A phenylalanine on a loop is the most distinctive residue of this site on sulfoxide reductase heme-binding subunit YedZ, from Pseudonocardiaceae. The site also includes a proline and two neighbouring acidic residues, and the binder is a helical minibinder of 84 residues. Every structure and binding outcome here is computed, not measured.

Target sequence: MKHSYRVSVDNDRCRRFGICADEAAQLFRLTPRGGLNYQRAVPADALEAAQAAVRSCPTLAISLEERR

Starting binder: SAAVRRRKRRIIRIARRIAKKDPNDPDIVAFVRNVVRYLEGGLFEDAEAEAKRLRREGNDYQKRVARALLRQIRKLLRAAAAAQ

Predicted starting complex, target first:
Amino acid sequence: MKHSYRVSVDNDRCRRFGICADEAAQLFRLTPRGGLNYQRAVPADALEAAQAAVRSCPTLAISLEERR
Amino acid sequence: SAAVRRRKRRIIRIARRIAKKDPNDPDIVAFVRNVVRYLEGGLFEDAEAEAKRLRREGNDYQKRVARALLRQIRKLLRAAAAAQ
Repeated sequence: MKHSYRVSVDNDRCRRFGICADEAAQLFRLTPRGGLNYQRAVPADALEAAQAAVRSCPTLAISLEERR
Repeated sequence: SAAVRRRKRRIIRIARRIAKKDPNDPDIVAFVRNVVRYLEGGLFEDAEAEAKRLRREGNDYQKRVARALLRQIRKLLRAAAAAQ
């Protein structure tokens, strides 16, 4: 049985440094205007990268949740 | 190598964004200046040492910044070693 994972970003904490986009480019991308686009659903092959992005965020803005 | 240059540029961009968004933290500003200077000069081990210093000496936020960049600098060191 596969577990489903999702990420979320706290916009109040996120300072758009782009560390998450470097750690998990499949999930996070800085836009040209300085915003952050991200995919909430985490495919199995991106889980390790998502975990690294969570641990590496200096403002603790990223959460990773297991669903079901 | 192209891989090494690409990773170096990414780290410098991240570091510069941090300093831009923390302009009133002199420890962060100096840290970023030192890391960028070392990376541009090809002194990747000196950049690593600077990140280790801030991880040791910084406040909680500064330690998290240092850990994030240290991880990226270590990836750069591995890419540089693989290119030789």

Each design modifies the working design, the best one so far. Residues belong to the binder unless marked as the target's.

Problem: I14 rests on target G18 and I19, V65 on target P58, and Q72 hydrogen-bonds to target D22 and E23. How does I14E+V65I+Q72S compare with the starting binder in predicted affinity?

Solution: It falls short. I65 adds contact with target F17, but S72 loses the hydrogen bonds and E14 sits near target D22, where like charges probably repel.

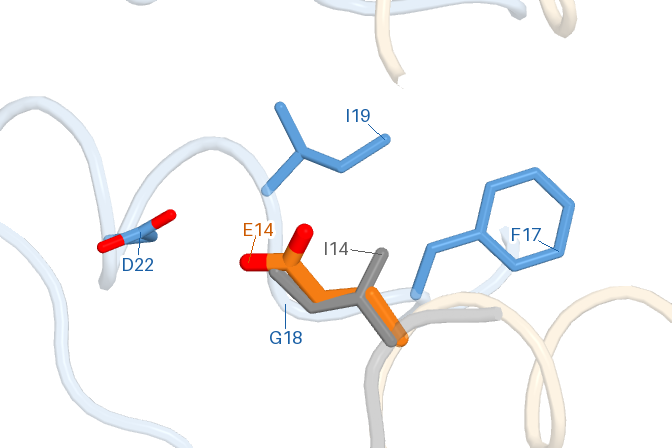
I14E beside target G18, I19 and D22, with the old side chain gray, the new one orange and target residues blue. The close-ups each come from a single predicted structure, whose polar contacts are dashed; only those that persist from model to model count as bonds in the text.

Problem: R10 grazes target D22, K21 contacts target R15 and F17, and A68 lies against target I19 and S56. Is R10A+K21E+A68V predicted to be a stronger binder or a weaker one?

Solution: A much weaker one, with no reliable bound structure. Valine may crowd position 68, but its effect is not isolated.

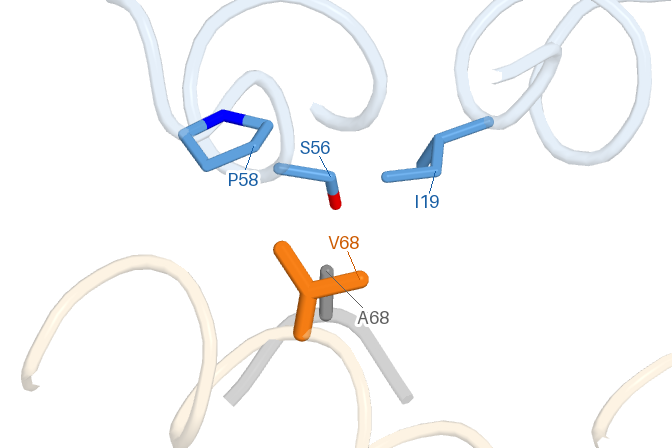
A68V with target I19, S56 and P58.

Problem: K21 hydrogen-bonds with target R15 and leans on target F17. Weaker or stronger in prediction: the binder with K21S?

Solution: Stronger, and K21S enters the working design. Serine still hydrogen-bonds to target R15 and touches target F17. Removing a positive charge beside that arginine plausibly helps.

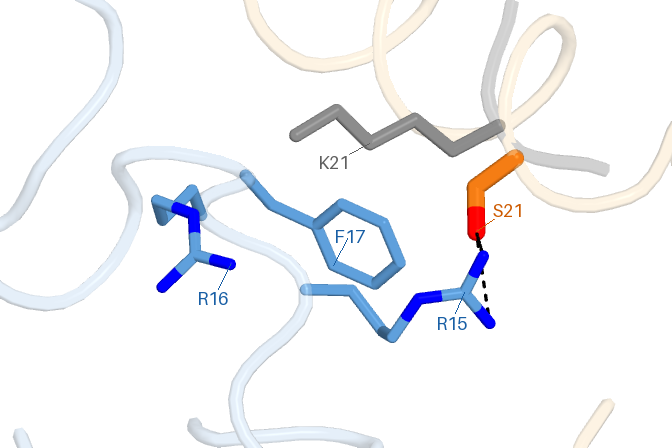
K21S with target R15, R16 and F17.

Problem: R17 lies against target F17 and hydrogen-bonds to its backbone, Y61 touches target P58, and R71 forms a salt bridge with target E23. Does R17I+Y61H+R71H cost any predicted binding?

Solution: Yes, a great deal, and the binder's placement becomes uncertain. Isoleucine has no side-chain hydrogen-bond donor and histidine is mostly uncharged, so both arginines' polar links may be lost.

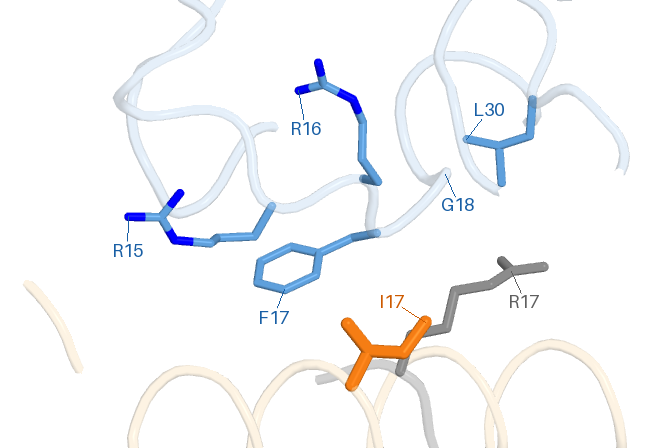
R17I with target R15, F17 and L30.

Problem: R10 now pairs with target D22, S21 contacts target R15 and F17, and R64 lies across target P58 and L60, hydrogen-bonding to the proline's backbone. How does R10Y+S21M+R64N compare in modelled affinity?

Solution: It falls far short, with no dependable complex. Asparagine may be too short to stand in for R64, though any of the three could be responsible.

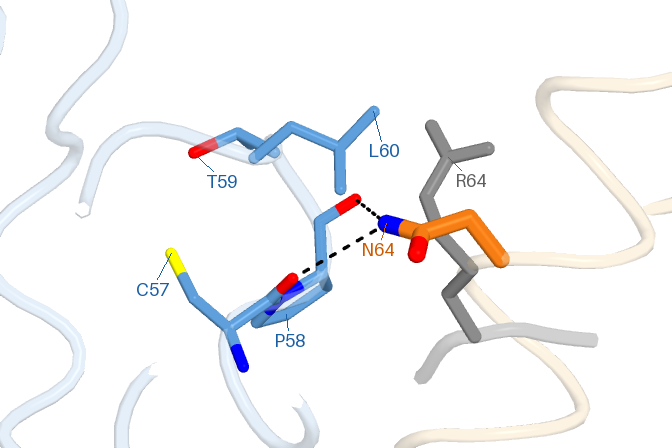
R64N with target P58, T59 and L60.

Problem: V65 sits against target P58. Which better describes V65W, a stronger predicted binder than the working design or a weaker one?

Solution: A far weaker one. No credible binding arrangement emerges, which suggests that tryptophan's large ring cannot fit where valine meets the proline.

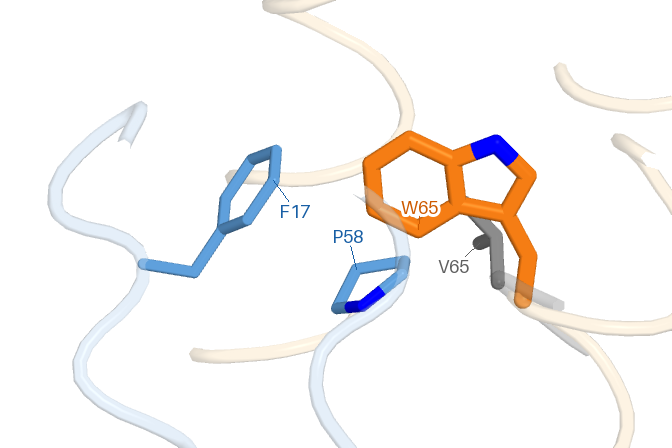
V65W with target F17 and P58.

Problem: R7 forms a salt bridge with target D22. Weaker or stronger, as computed: the binder with R7E?

Solution: Much weaker. E7 makes no lasting contact, I14 leaves target G18, and Q72 loses its hydrogen bond to target D22. Reversing the charge probably loosens the binder around this acidic patch.

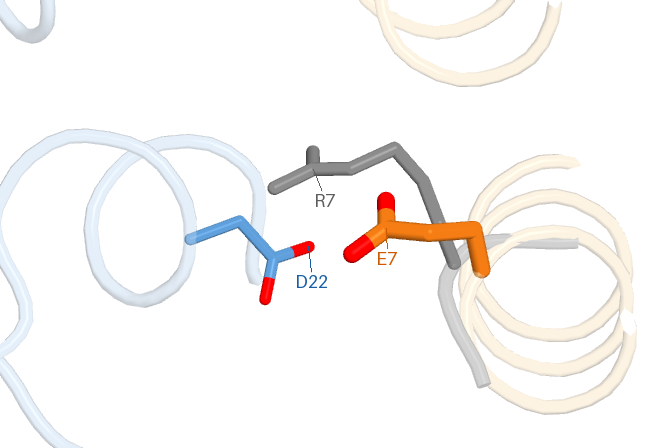
R7E with target D22.

Problem: I14 covers target G18 and I19, R67 has no consistent target partner, and R71 pairs with target E23. Does I14R+R67Q+R71Y cost anything in modelled binding?

Solution: Yes, much is lost. R14 gains a salt bridge to target D22 and a hydrogen bond to the target G18 backbone, but Y71 touches target E23 without pairing charges, and R17 and Q72 each lose a hydrogen bond. The new polar links apparently cannot compensate.

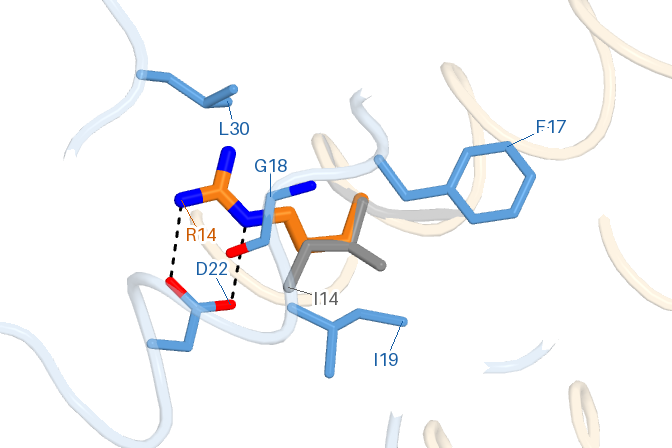
I14R with target G18, I19 and D22.

Problem: S21 contacts target R15 and F17, the binder's own D22 brushes target F17, and loop residue N59 makes no stable contact. Where does S21K+D22N+N59S stand against the working design in predicted affinity?

Solution: Far below it. K21 hydrogen-bonds to the target R15 backbone and touches target F17, while the other positions' contacts are unchanged. The restored positive charge may hurt, but the contacts do not explain so large a drop.

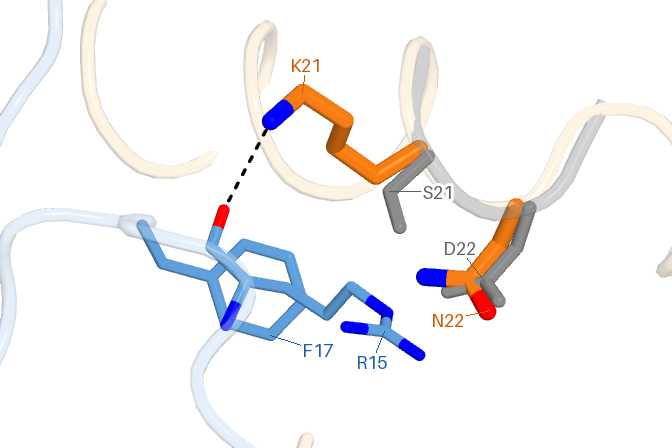
S21K and D22N with target R15 and F17.

Problem: R10 forms a salt bridge with target D22, as R71 and K75 do with target E23. Is R10K+R71V+K75E expected to be a stronger binder or a weaker one?

Solution: A much weaker one. K10 keeps its bridge, but both bridges to target E23 disappear and E75 lies near target D22. Lost attraction and added repulsion are the likely causes.

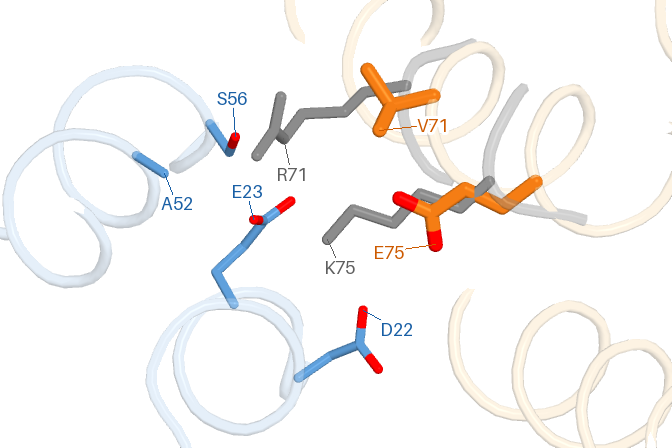
R71V and K75E with target D22 and E23.

Problem: R10 pairs with target D22, binder D22 skims target F17, and Q72 hydrogen-bonds to target D22 and E23. Weaker or stronger in prediction: the binder with R10T+D22N+Q72L?

Solution: Stronger, and all three join K21S in the working design. T10 rests on target D22, while N22 and L72 only graze the target. With polar links lost, the contacts do not explain the gain, and no single replacement can take the credit.

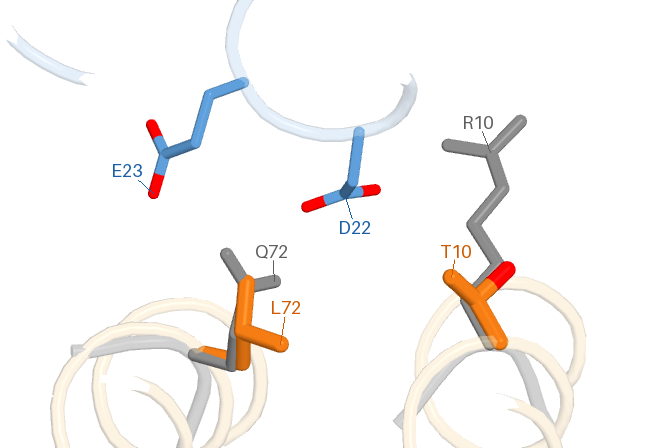
Q72L and R10T with target D22 and E23.

Problem: In this working design, S21 simply rests against target F17. Does S21E cost any predicted binding?

Solution: No, it holds about level, and serine stays. E21 touches target R15 and F17, and the hydrogen bond from R17 moves from the backbone of target F17 to that of target R15. The nearby target arginine may make an acid acceptable here.

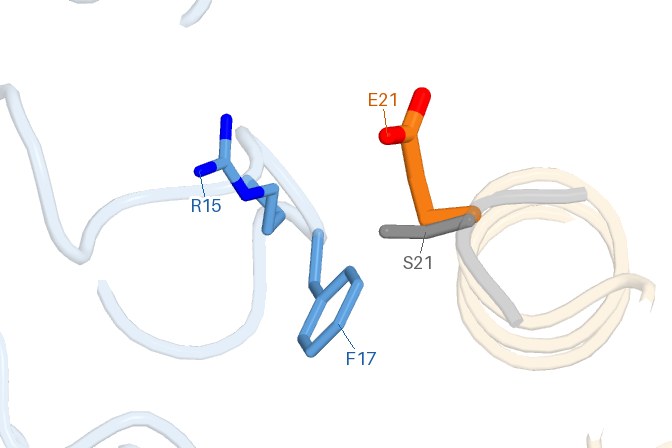
S21E with target R15 and F17.

Problem: I14 now spans target F17, G18 and I19, while R17 and S21 also contact target F17. How does I14W+R17D+S21E compare in computed affinity?

Solution: It falls far short, and the binder cannot be placed reliably. Since S21E alone is tolerated, suspicion falls on tryptophan's bulk, the loss of the R17 hydrogen bond, or both.

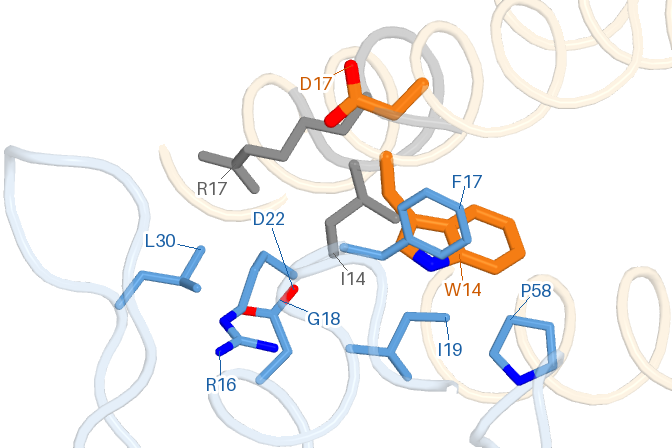
I14W and R17D with target F17, G18 and I19.

Problem: R17 and R64 hydrogen-bond to the backbones of target F17 and P58 respectively, and R71 pairs with target E23. Which describes R17K+R64F+R71K, a stronger predicted binder or a weaker one?

Solution: A far weaker one, without a trustworthy bound structure. Phenylalanine cannot supply the R64 hydrogen bond, and lysine keeps arginine's charge but not its reach or shape. Either difference could matter.

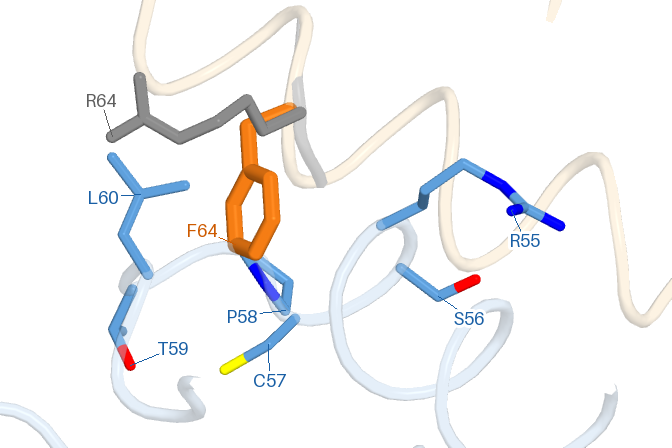
R64F, laid onto the earlier design's pose, with target P58, T59 and L60.

Problem: I14 lies over target F17, G18 and I19. Weaker or stronger, as modelled: the binder with I14Q?

Solution: Much weaker. Q14 hydrogen-bonds to the target G18 backbone and still touches target I19, but no longer meets target F17. Nonpolar packing seems to be worth more here than an added hydrogen bond.

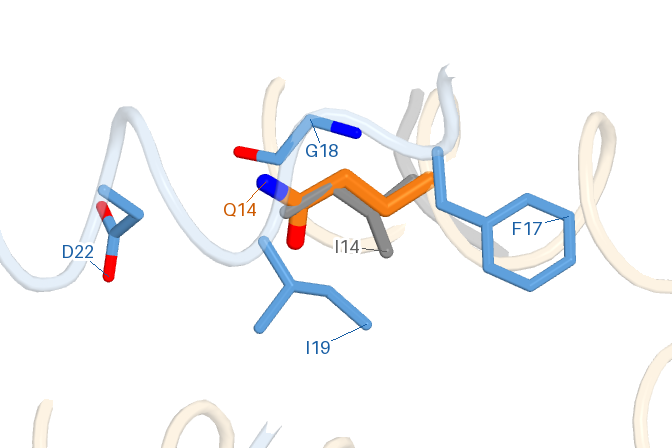
I14Q with target F17, G18 and I19.

Problem: T10 sits against target D22. Does T10V give up any predicted binding?

Solution: No, it is about the same, and threonine stays. Valine has a similar shape and makes the same contact, so the hydroxyl appears dispensable.

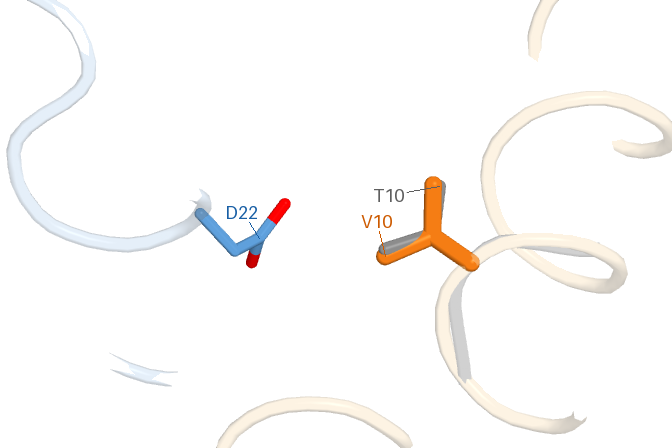
T10V with target D22.

Problem: T10 touches target D22, while D27 and G41, in the second helix, have no regular target contacts. How does T10A+D27V+G41N compare in predicted affinity?

Solution: It matches the working design closely and is not carried forward. A10 scarcely reaches target D22, and V27 and N41 stay out of the interface, suggesting that close contact at position 10 adds little.

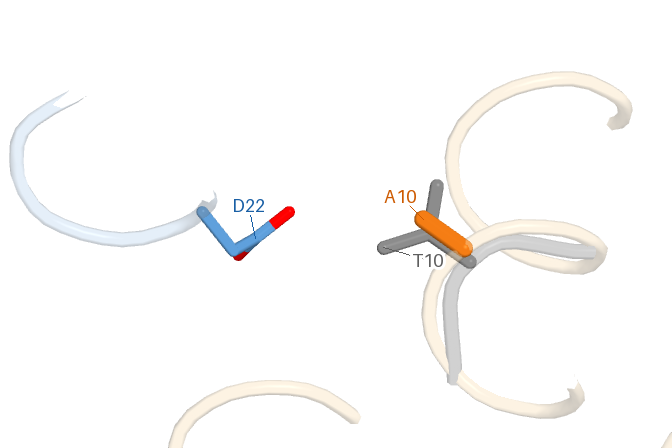
T10A with target D22.

The best design overall carries R10T+K21S+D22N+Q72L. Its interface is modelled with confidence, and it is predicted to bind far better than the starting binder.

Final binder: SAAVRRRKRTIIRIARRIAKSNPNDPDIVAFVRNVVRYLEGGLFEDAEAEAKRLRREGNDYQKRVARALLRLIRKLLRAAAAAQ

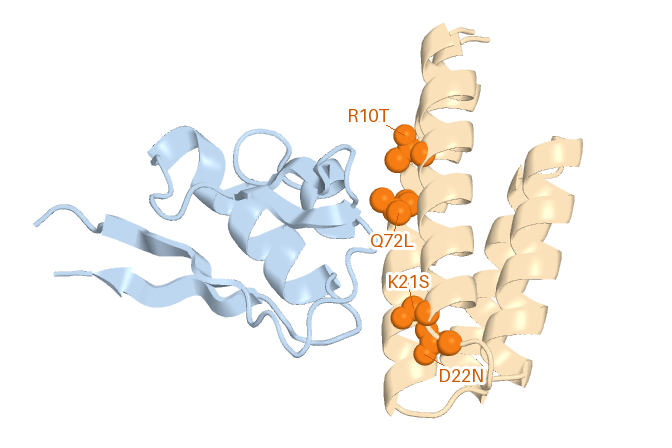
The final complex, with the target pale blue, the binder pale orange and side chains that differ from the start as orange spheres.

The predictions favor a binder whose first helix gathers around target F17, with nonpolar I14 and I18 against it and R17 hydrogen-bonding to its backbone. At position 21, serine fares better than lysine, and glutamate does about as well as serine. Position 10 accepts threonine, valine or alanine.

On the fourth helix, they favor Y61, R64 and a compact V65 around target P58, with positive R71 and K75 facing target E23. Apart from V65, the evidence for these residues comes from contacts and combined replacements, as it does for R17, while I18 is never varied.

The predictions argue against a polar side chain at 14, a bulky one at 65, and acids facing target D22 and E23, most clearly at position 7. An extra hydrogen bond or salt bridge is no guarantee of better predicted binding, particularly when it displaces nonpolar packing beside target F17.